Side-chain preferences of a minibinder against Helicobacter 5-formyltetrahydrofolate cyclo-ligase

One arginine stood out in the site on the target, 5-formyltetrahydrofolate cyclo-ligase from Helicobacter. It lay in a strand and offered its backbone for hydrogen bonding to a strand of a 69-residue minibinder. All structures and binding effects described here were computed, and none was measured.

Target sequence: MLVFAMDKIQFRALCKRILNKNRGWDIRDHKIITHLKGALQGKRSVLLFCPLPHEPNIKPLILWARRHKIKVFVPIIRHNLLEPTPYRLPLSKKLYNIYEPSPSLAVAKLDLALVPVLGIDGSGRRIGFGKGYYDTFFSRRKSTELVFVARKILRTKSLLGVKHDIVSTRCIDARTPNTYKRSIDAKYFHNYLDFLSFDSDFERLS

Starting binder sequence: MSKKELNKLYKKALKEIEKENPEQLKGKDYHADSRIIEKDGKKYLQVYVGIEDKENYIIPHFARDVELN

That arginine, R155, paired with N56 and I58 in the third strand of the starting binder. The binder's first two strands faced a target helix, with hydrogen bonds from the backbone of A32 to target R17 and from Q46 to target Q10. Salt bridges joined binder R35 to target D7 and binder E52 to target K152. Each step made a mutation in the current lead, meaning the best design up to that point, beginning with this one.

Step 1. Y48->L, when placed in the starting design, was predicted to shift binding very unfavorably. In the binder's second strand, Y48 had rested against Q10, A13 and L14 of the target helix, whereas the leucine variant could not be placed reliably. Leucine is hydrophobic but shorter and lacks a flat ring, so it may have covered this surface poorly. The mutation was dropped.

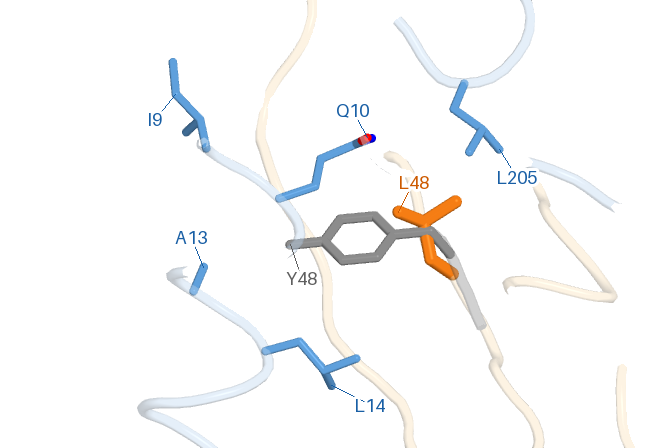
Y48->L beside target Q10, A13 and L14, with the old side chain in gray, the new one in orange and target residues in blue. Each close-up shows one of several predicted models, with close polar atoms joined by dashes; the text follows the consensus of the predictions, so the two can differ.

Step 2. For the binder in complex with the target, N56->M was computed to reduce affinity sharply. Besides pairing with target R155, N56 had hydrogen-bonded to the backbone of target I153 and contacted L154 and R175. No dependable binding geometry emerged with methionine. Its side chain lacks asparagine's amide, so the loss of a short polar link beside the paired strands was a plausible cause. N56 stayed.

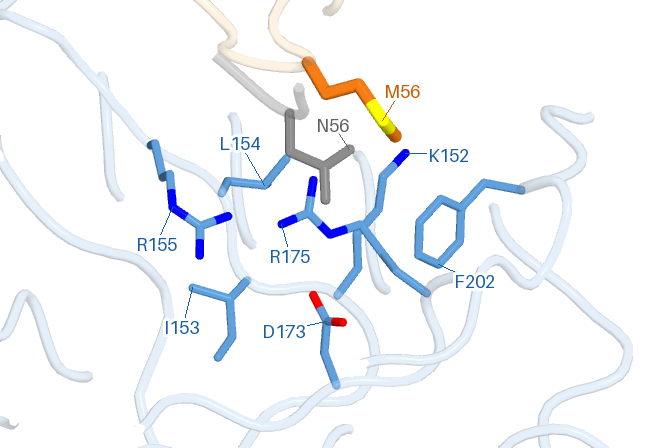
N56->M, laid onto the earlier design's pose, with target I153, L154, R155 and R175.

Step 3. Y57->L, compared with the current lead, gave far weaker predicted binding. Y57 sat between the two strand-pairing residues of the binder and lay along target R155, T156 and K157. The variant's position on the target was uncertain. A broad ring can lie against the long aliphatic stems of arginine and lysine, which leucine probably did less well, and tyrosine was retained.

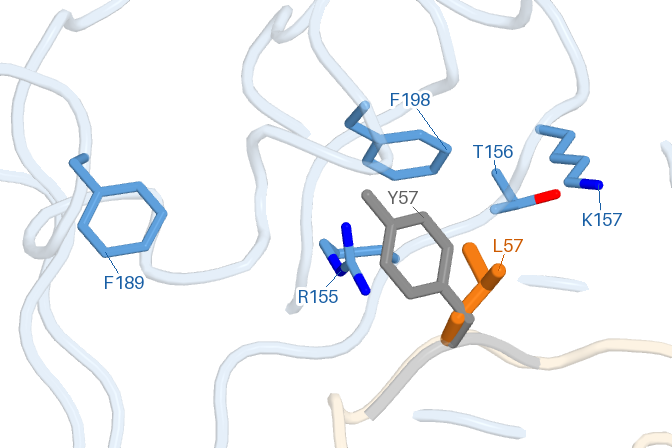
Y57->L with target R155, T156 and K157.

Step 4. In models of the complex, the Y48->H variant bound much less favorably than the current lead. Tyrosine's contacts with target Q10, A13 and L14 gave way to an arrangement too uncertain to interpret. Together with the leucine result, this suggested that neither a ring nor hydrophobicity sufficed alone, histidine perhaps being too small and polar for the patch. The starting design remained the lead.

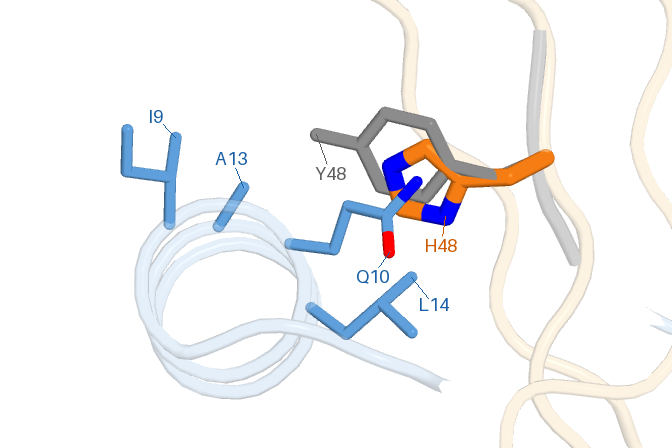
Y48->H, laid onto the earlier design's pose, with target I9, Q10, A13 and L14.

Step 5. Relative to the current lead, Y48->F was predicted to favor complex formation. Phenylalanine kept the contacts with target Q10, A13 and L14, and binder I58 gained one with target C15. Unlike leucine and histidine, it preserved the six-membered aromatic ring, which appeared to be what this helix face required. Removing the hydroxyl may have allowed a small adjustment in packing. F48 was carried forward.

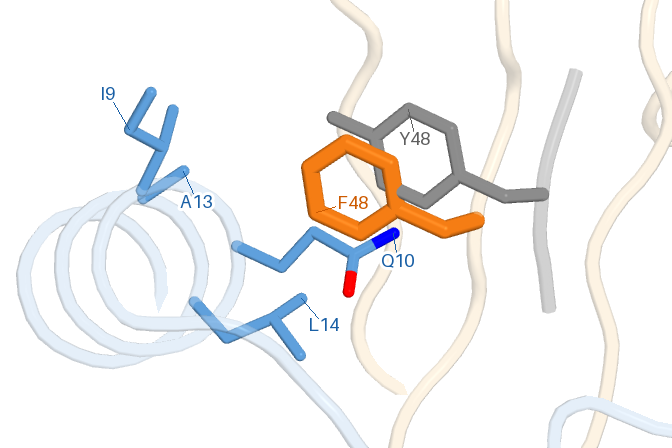
Y48->F with target I9, Q10, A13 and L14.

Step 6. E52->Q, introduced into the F48 lead, shifted computed binding favorably. This second-strand glutamate had formed a salt bridge with target K152 and touched L154, while glutamine lay against I18 of the target helix. Binder F48, P60 and A63 also gained contacts with target F4. A neutral amide is easier than a charge to place beside a hydrophobic residue, and the added packing may have outweighed the lost ion pair. Q52 joined the lead.

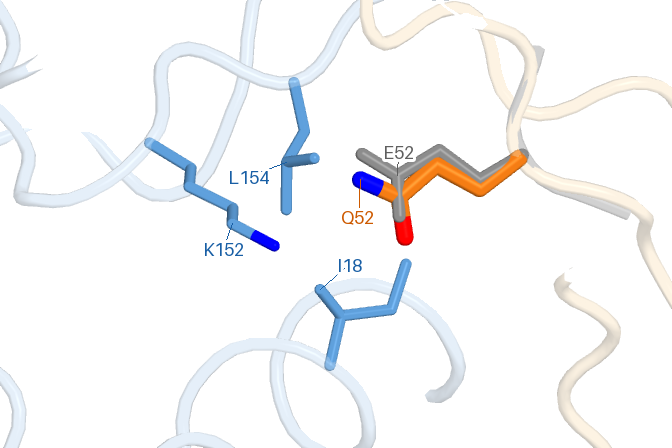
E52->Q with target I18, K152 and L154.

Step 7. In the modelled complex, H61->A was an affinity-enhancing change. This third-strand histidine had contacted target M6 in the starting design, but in the current lead it only grazed target M1, L2, V3 and F4. Alanine likewise only brushed L2, V3 and F4. The contacts did not explain the gain, although a small side chain might have been easier to accommodate near the target's N-terminal loop. The lead now carried Y48->F + E52->Q + H61->A.

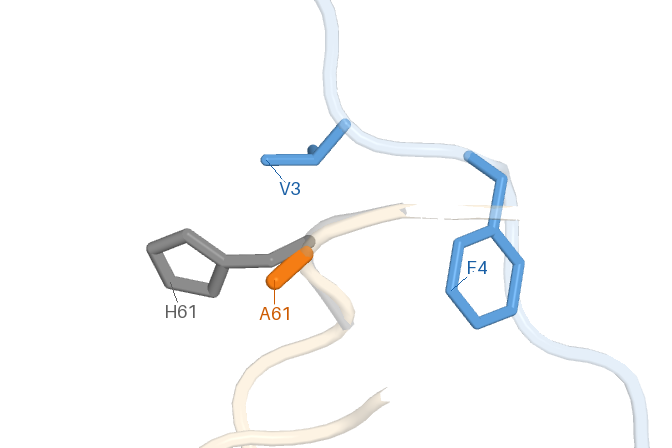
H61->A, with the old binder laid onto the new pose, beside target V3 and F4.

Step 8. P60->W, set against the current lead, was predicted to be far weaker. The third-strand proline had nestled against target F4 and M6, and the tryptophan variant yielded no trustworthy complex. Proline is compact and restricts the backbone, so either crowding by the large indole or a change in local shape could have been responsible. P60 was kept.

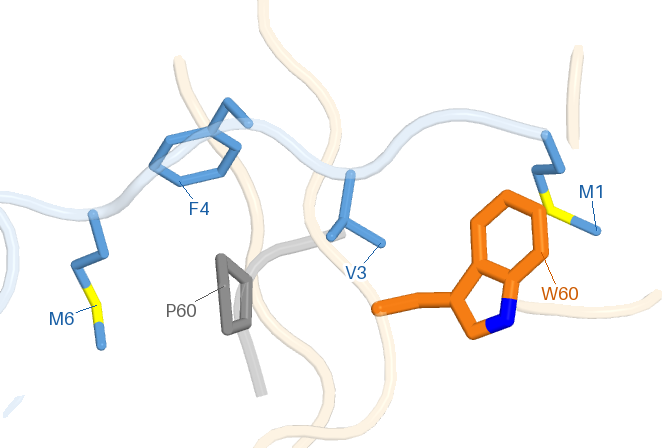
P60->W, laid onto the earlier design's pose, with target M1, V3, F4 and M6.

Step 9. In the computed complex, the Q46->N variant bound about as favorably as the current lead. Both side chains reached from the second strand to hydrogen-bond with target Q10. The amide could apparently be shortened by one methylene without losing its partner. With no advantage to the change, Q46 remained.

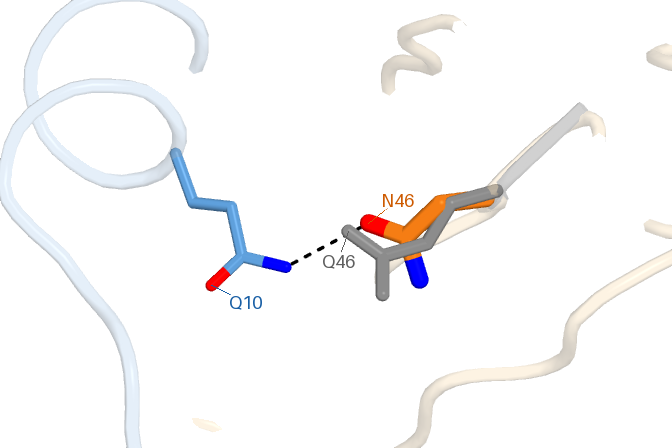
Q46->N with target Q10.

Step 10. Relative to the current lead, the reversion F48->Y seemed to leave predicted complex formation unaffected. Phenylalanine had contacted target F4, Q10, A13 and L14, and tyrosine kept all but A13 as the binder shifted on the target. The advantage of phenylalanine in step 5 therefore appeared to depend on context, since the hydroxyl carried no evident cost once Q52 and A61 were present. The lead kept F48.

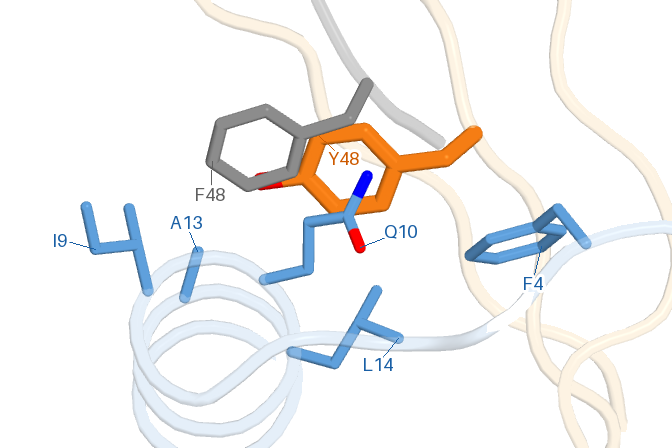
F48->Y with target F4, Q10, A13 and L14.

Step 11. Q24->M, when placed in the current lead, left modelled binding about where it was. In a binder loop, glutamine had scarcely reached target M1, and methionine settled against it. The pairing was chemically reasonable, but a chain terminus is often mobile and packing against it may be worth little. The mutation was not adopted.

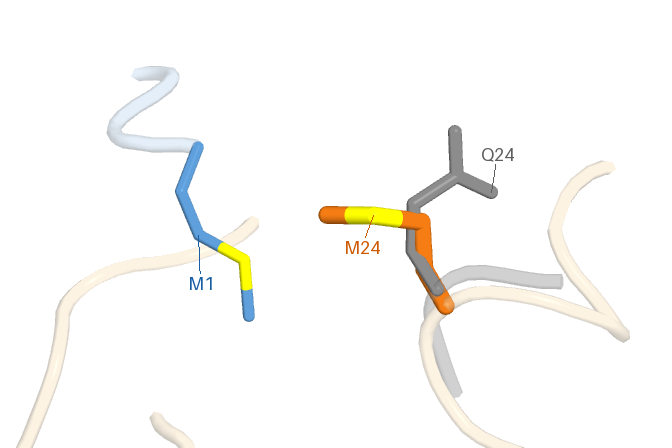
Q24->M with target M1.

Step 12. For the binder on its target, D53->L was predicted to be an affinity-reducing change. Neither residue at this second-strand position held a persistent target contact. Elsewhere, binder H31 gained packing against target K21 and binder N56 against target K152, while binder I58 lost target M6. The cost was probably indirect, arising from that rearrangement or from an effect on the binder's own structure. D53 was retained.

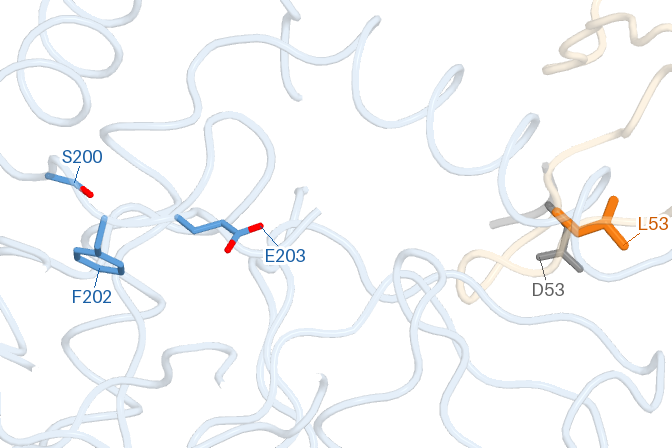
D53->L with target S200, F202 and E203.

Step 13. G50->S, versus the current lead, gave much weaker computed binding. The second-strand glycine had only skimmed target L14, whereas serine lightly touched target F4 and M6 in a displaced complex. Binder H31, D33 and Q46 lost, respectively, a hydrogen bond to target K21, packing against A13 and a hydrogen bond to Q10. New contacts from binder H31 to target L14, binder R35 to the backbone of target A5, and binder N56 to target K152 did not compensate. Having no side chain here probably let the sheet sit close to the helix, and glycine stayed.

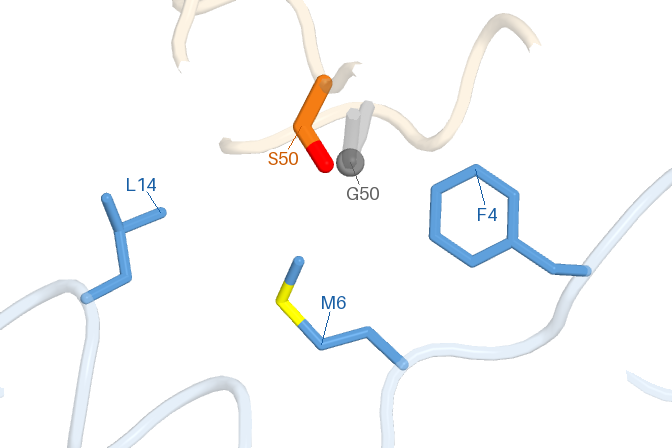
G50->S with target F4, M6 and L14.

Step 14. In models of the complex, the K28->R variant bound about as well as the current lead. Neither side chain in this binder loop engaged the target consistently, and the positive charge was conserved. Binder I58 again lost its contact with target M6, which suggested that this loss alone did not account for step 12. The lead was unchanged.

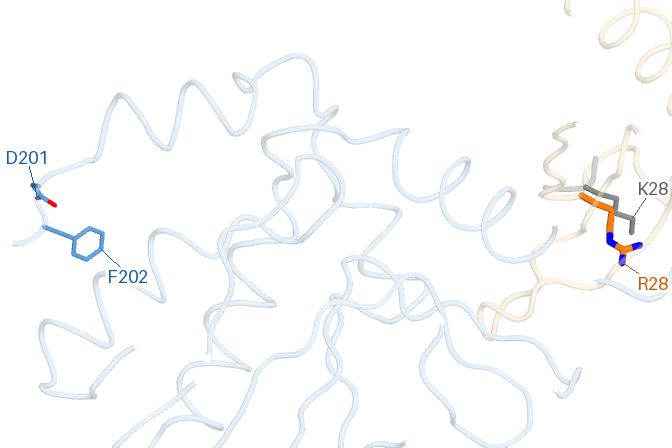
K28->R with target D201 and F202.

Step 15. Relative to the current lead, K54->E was expected to leave complex formation essentially unaffected. This binder loop position had no lasting target contact before or after the mutation. Tolerance of a full charge reversal implied that its charge mattered little to the interface. K54 was left in place.

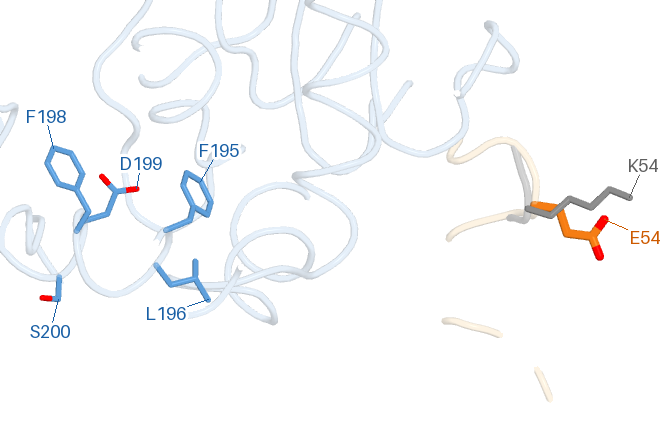
K54->E with target F195, L196, F198, D199 and S200.

Step 16. D33->A, introduced into the current lead, left predicted binding roughly where it was. In the first strand, aspartate had rested against target A13 and formed a salt bridge with R17, and alanine kept only the A13 contact. The ion pair may have contributed little overall, as is common when charged groups must give up water to meet. The mutation was not carried forward.

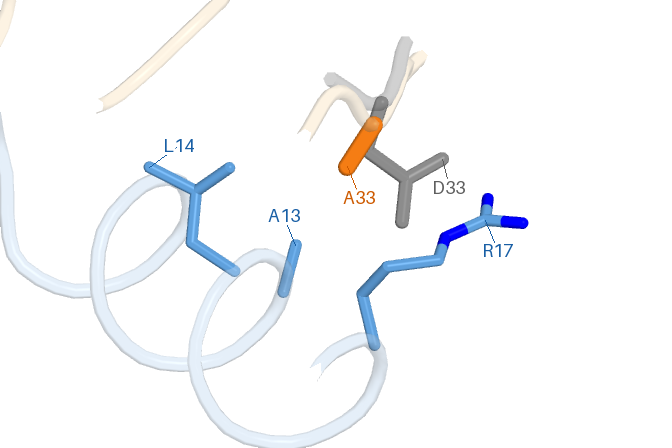
D33->A with target A13, L14 and R17.

The best design overall was the lead established in step 7, Y48->F + E52->Q + H61->A. It was predicted to bind far better than the starting design, and its interface was modelled with confidence.

Final binder sequence: MSKKELNKLYKKALKEIEKENPEQLKGKDYHADSRIIEKDGKKYLQVFVGIQDKENYIIPAFARDVELN

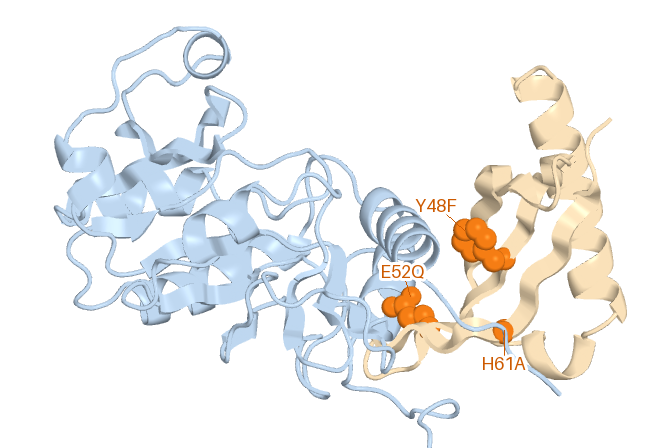
The final complex, with the target in pale blue, the binder in pale orange and the side chains from Y48->F + E52->Q + H61->A as orange spheres.

Taken together, the predictions favored a binder that paired its third strand with the backbone of target R155 and laid its sheet across the neighboring helix. In that strand they preferred asparagine at binder position 56 and tyrosine at 57 to the aliphatic replacements tried, and compact proline to tryptophan at 60. Binder I58, against target M6, F11, L14 and I18, appeared central but was never varied. The polar links from binder H31, A32 and R35 to target K21, R17 and D7 were likewise not tested directly.

Over the helix, the predictions favored a six-membered aromatic ring at binder position 48, with phenylalanine and tyrosine comparable in the final background, along with glycine at 50 and neutral glutamine over glutamate at 52. Near the target's N-terminus, alanine was preferred to histidine at binder position 61. The changes to avoid were leucine or histidine at 48, even a side chain as small as serine at 50, methionine at 56, leucine at 57, bulk at 60 and, less severely, leucine at 53. Binder positions 24, 28, 33, 46 and 54 tolerated the mutations tried without predicted benefit.